The starting design was a helical minibinder of 94 residues, set against a bacterial endonuclease.

Target sequence: MAPNAEVASAAWSVYIVLCQDGSLYTGISTDVARRFDEHRSGRGAKFFRSRIPLAVAYRETGHDRASASRREAAIKKLSKRRKLALIEAAGGRETL

Starting binder sequence: QSVPQRIKRLVNVAENHPELVVVIARRLVREFPRAINRDPEARRAKNGLLAALREQIRAETGSGAALARAERAAERAAENLIRALRRYVNRELQ

The binder's second helix lay along target Leu84, Ile87 and Glu88 and reached the strand residues Leu18 and Ala55. Its first helix and the following loop met target Leu54 and the stretch from Gln20 to Gly22, while its fourth helix covered the target's C-terminal end. All structures were models, and each gain, loss or retention of binding was assessed by computation rather than measured.

The starting design served as the first template, to be replaced whenever a mutant surpassed it. Mutation of Val23 to Tyr gave a predicted loss of binding. From the second helix, the valine had rested against target Ile87 and Glu88. The mutant could not be placed reliably, so crowding by the large ring was only an inference.

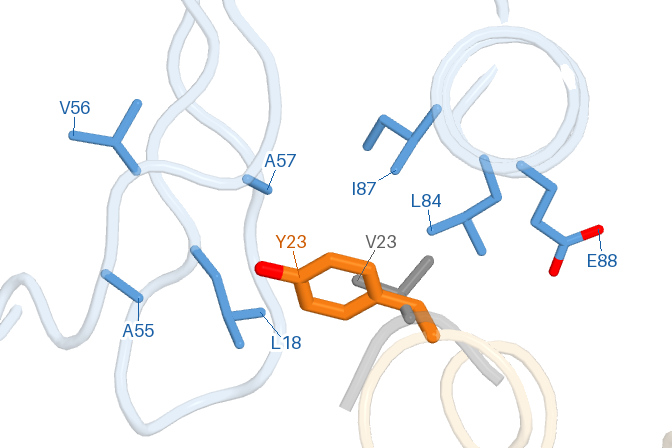
Binder Val23 to Tyr near target Leu84, Ile87 and Glu88, with the old side chain gray, the new one orange and target residues blue. These views use one predicted model apiece and draw its polar contacts as dashes; the discussion ignores those that don't recur across predictions.

His17 to Phe also produced a predicted loss. This loop histidine had lain against target Asp21 and Gly22 and hydrogen-bonded to the Asp21 backbone. A phenyl ring cannot make that bond, a plausible cause, although no dependable model of the complex emerged.

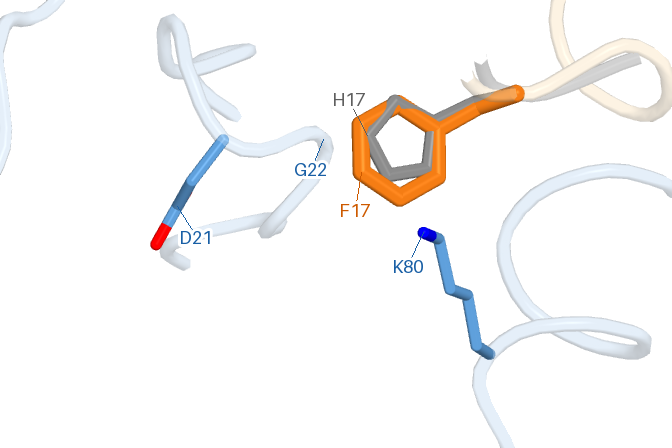
Binder His17 to Phe beside target Asp21, Gly22 and Lys80.

Leu10 to Phe brought a large predicted gain and became the template. The leucine, in the first helix, had touched target Leu54, whereas the phenylalanine reached Ala55 as well. The broader ring probably covered this nonpolar strand surface more fully, outweighing a lost contact between binder Arg54 and target Leu96.

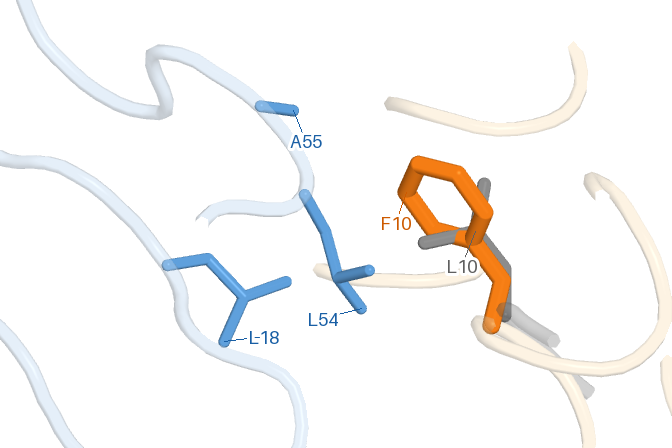
Binder Leu10 to Phe with target Leu18, Leu54 and Ala55.

With Val13 to Leu, predicted binding fell sharply. This first-helix position traded its contact with target Gln20 for Leu18 and Asp21, and binder His17 came away from target Gly22. The longer side chain may have disturbed the seating of the nearby loop.

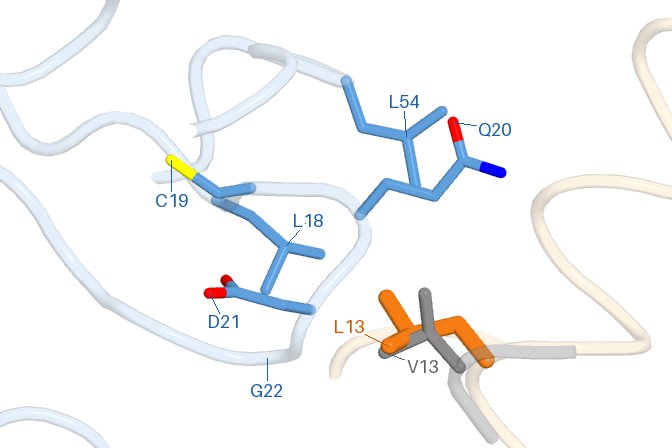
Binder Val13 to Leu among target Leu18, Gln20 and Asp21.

Leu20 to Ser yielded a predicted gain and was carried forward. The serine kept the leucine's contact with target Leu84 but gave up Gly22. Along the same helix, binder Glu19, Val22 and Val23 gained packing against target Lys80, Glu88 and Leu84, respectively, suggesting that a smaller residue let the helix settle closer.

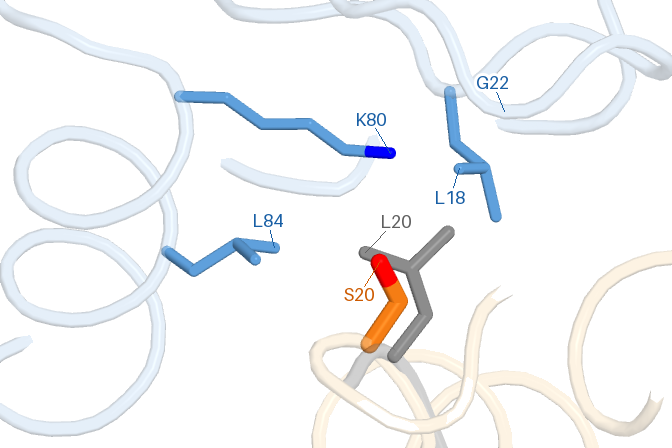
Binder Leu20 to Ser near target Gly22, Lys80 and Leu84.

Val13 to Leu, repeated on the Ser20 template, again caused a large predicted loss. The leucine once more left target Gln20 for Leu18 and Asp21. Binder Arg27 gained a hydrogen bond to the backbone of target Val56, but binder Arg26 lost its bond to that of target Glu88, and binder Glu19 no longer packed against target Lys80. Shrinking position 20 had apparently made no room for leucine.

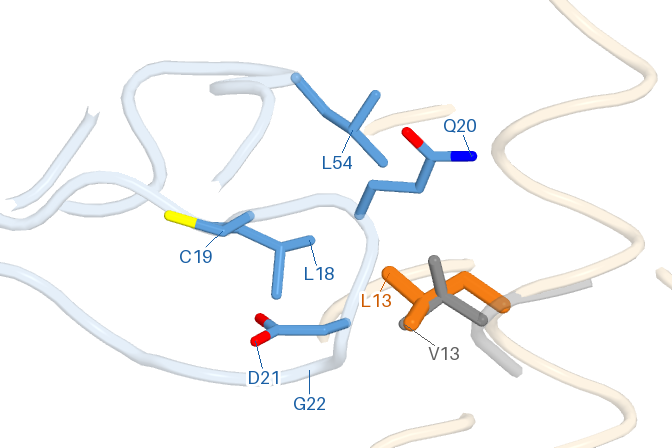
Binder Val13 to Leu with target Leu18, Gln20, Asp21 and Gly22.

A predicted loss followed mutation of Glu60 to Trp. The glutamate, in the fourth helix, had formed a salt bridge with target Arg93, while the tryptophan found no lasting partner. This mutant alone could not separate the cost of losing the bridge from that of adding a bulky ring.

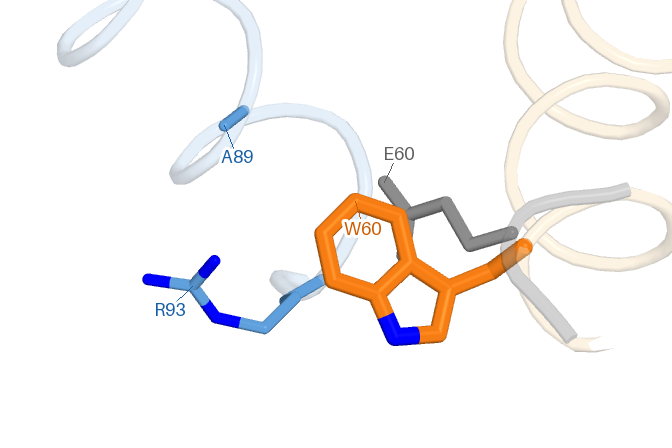
Binder Glu60 to Trp near target Ala89 and Arg93.

The double mutant Glu19 to Phe and Val23 to Ile suffered a large predicted loss. The glutamate had paired with target Lys80 and touched Leu84, and the valine had nestled among target Leu84, Ile87 and Glu88. Isoleucine may have overfilled that site, but the mutant's placement was uncertain and neither mutation could be blamed separately.

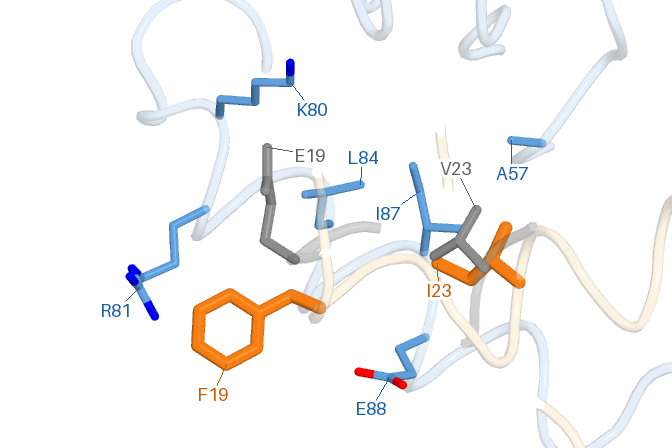
Binder Glu19 to Phe and Val23 to Ile facing target Lys80, Leu84, Ile87 and Glu88.

His17 to Gln lowered predicted binding greatly. Glutamine stayed against target Gly22 and hydrogen-bonded to Lys80, but lost both the packing and the backbone bond at Asp21. Taken with the phenylalanine mutant, this suggested that the site needed a flat ring and a polar group together.

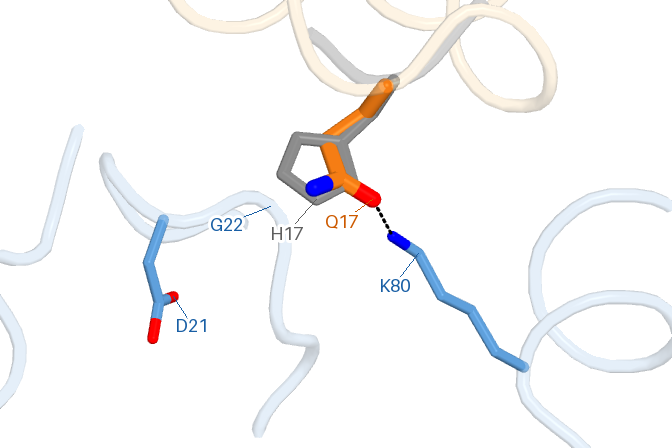
Binder His17 to Gln beside target Asp21, Gly22 and Lys80.

Val22 to Arg gave a predicted gain and entered the template. Valine had simply leaned on target Glu88; arginine preserved that contact and added a salt bridge. Its aliphatic stem and positive tip seemed well matched to an acidic residue on the facing helix.

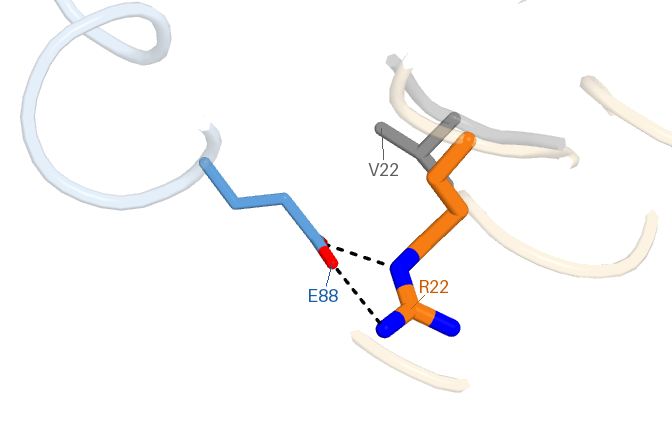
Binder Val22 to Arg opposite target Glu88.

Leu50 to Phe left predicted binding about the same, and the template was retained. In the fourth helix, the ring kept the leucine's contact with target Leu96 and added Thr95. Wider coverage of the target's chain end brought no evident benefit.

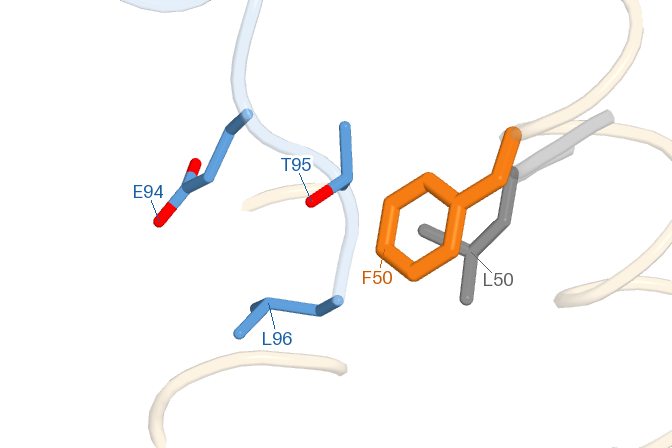
Binder Leu50 to Phe near target Thr95 and Leu96.

For Val13 to Trp, the predicted loss was large. The valine had fitted against target Gln20, and no trustworthy arrangement was found with tryptophan in its place. Like the leucine mutants, this one pointed to a tight limit on size.

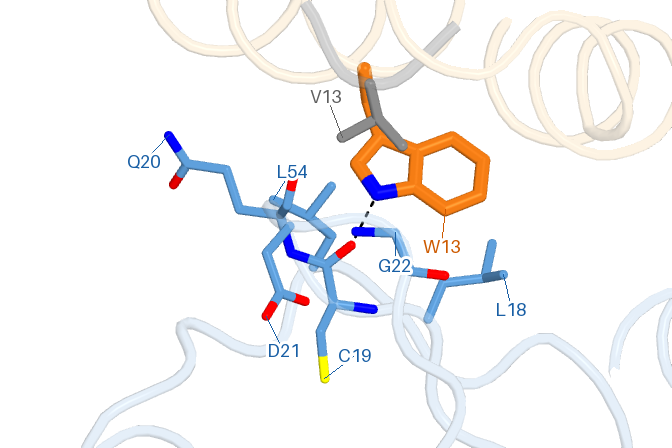
Binder Val13 to Trp among target Leu18, Gln20 and Asp21.

Glu19 to Arg was predicted to be neutral and was not kept. The salt bridge to target Lys80 disappeared, and the arginine only grazed target Arg81 and Leu84. Changes elsewhere may have compensated: binder Arg26 reached target Leu96, while binder Arg27 moved from target Ala55 to Ala57 and paired with Glu94.

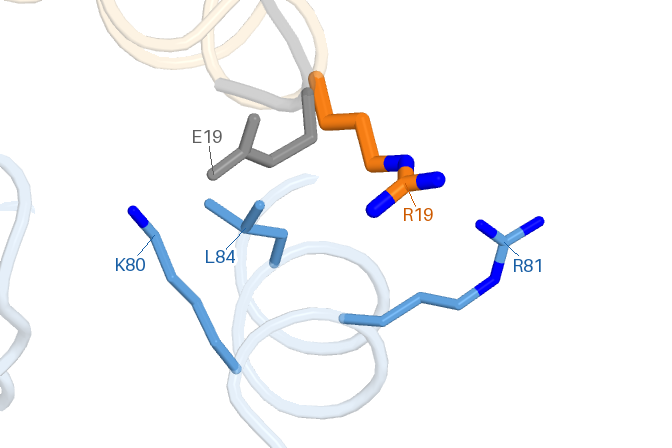
Binder Glu19 to Arg near target Lys80, Arg81 and Leu84.

Leu50 to Pro made little predicted difference, so the template stood. Proline, though usually unfavorable within a helix, maintained the contact with target Leu96. The salt bridge from binder Glu60 to target Arg93 was lost without apparent cost.

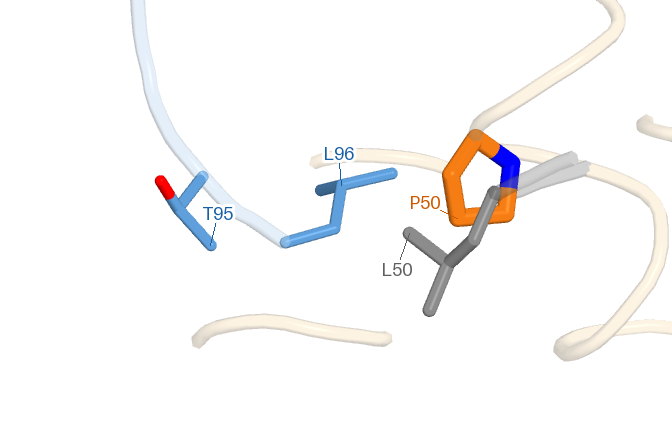
Binder Leu50 to Pro near target Thr95 and Leu96.

Glu60 to Arg likewise preserved predicted binding without displacing the template. The charge reversal removed the bridge to target Arg93 and supplied no persistent contact in its place. The bridge therefore seemed dispensable, and the earlier loss with tryptophan was not explained by the contacts.

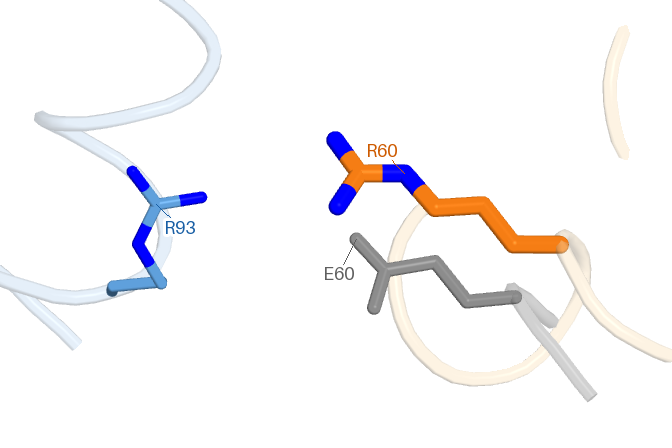
Binder Glu60 to Arg opposite target Arg93.

Together, Arg9 to Gln and Arg27 to Leu produced a predicted gain, and both joined the template. At position 9, glutamine kept target Leu54 but released Ile52. At position 27, where arginine had lain on target Ala55, leucine spanned Leu18, Ala55 and Ala57. Binder Arg30 also gained a hydrogen bond to the backbone of target Val56. Better coverage of the nonpolar strand surface was a plausible cause, but neither mutation was examined alone.

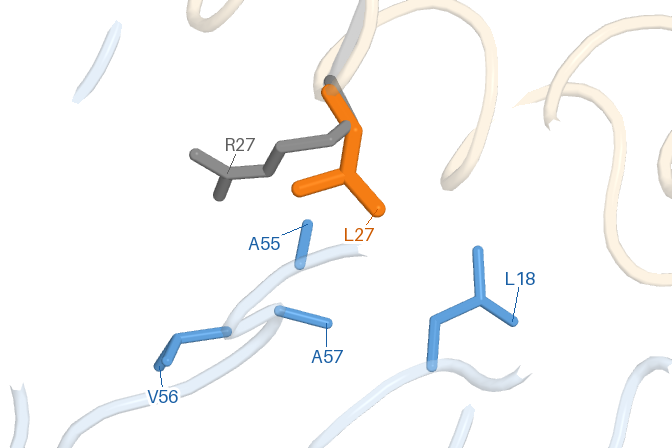
Binder Arg27 to Leu with target Leu18, Ala55, Val56 and Ala57.

Leu50 to Gln gave neither a predicted gain nor a loss and was not adopted. In this template the leucine only brushed target Leu96, and glutamine made similarly faint contact with Thr95 and Leu96. Such a peripheral location would explain the tolerance of aromatic, cyclic and polar replacements.

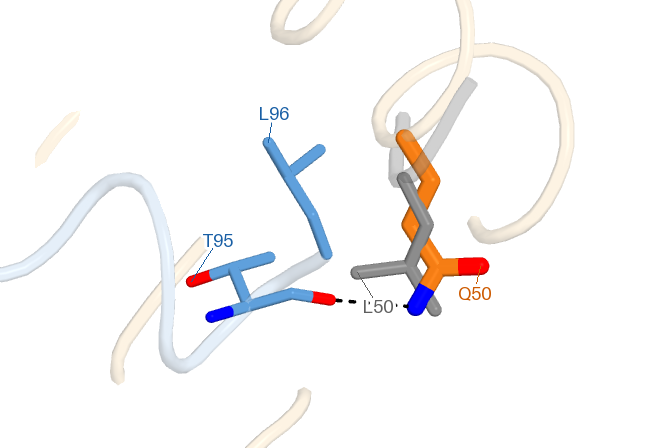
Binder Leu50 to Gln near target Thr95 and Leu96.

The best design thus combined Arg9 to Gln, Leu10 to Phe, Leu20 to Ser, Val22 to Arg and Arg27 to Leu. It showed a large predicted gain over the start, and its interface was modelled with confidence.

Final binder sequence: QSVPQRIKQFVNVAENHPESVRVIARLLVREFPRAINRDPEARRAKNGLLAALREQIRAETGSGAALARAERAAERAAENLIRALRRYVNRELQ

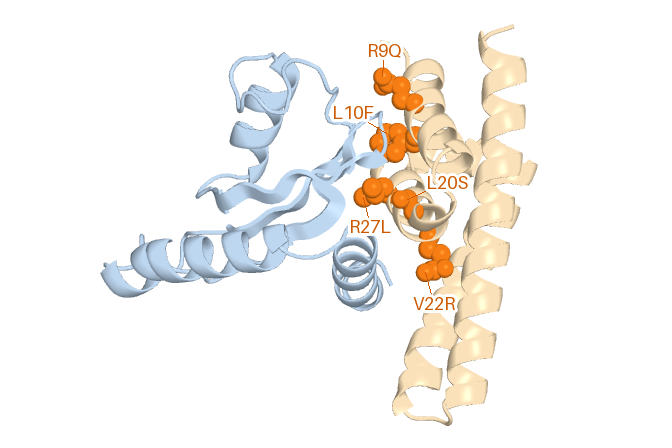
The final complex, with the target pale blue, the binder pale orange and side chains that differ from the start as orange spheres.

Overall, the predictions favored a binder that gripped this target with its first two helices and the loop between them. Nonpolar side chains suited the strand surface of target Leu18, Leu54, Ala55 and Ala57: an aromatic ring at binder position 10 and, with less certain individual credit, leucine at 27. Against the target helix bearing Leu84 and Glu88, they favored a small residue at binder position 20, a positive charge at 22 and a compact valine at 23. At the target's Gln20 to Gly22 stretch, they favored valine at binder position 13 and a histidine at 17 bonded to the target backbone.

The predictions disfavored enlarging binder position 13, replacing His17 with a plain ring or a flexible amide, and placing a bulky aromatic residue at 23 or 60. They were largely indifferent to the side chains tried at binder position 50, and to charge reversal at 19 or 60.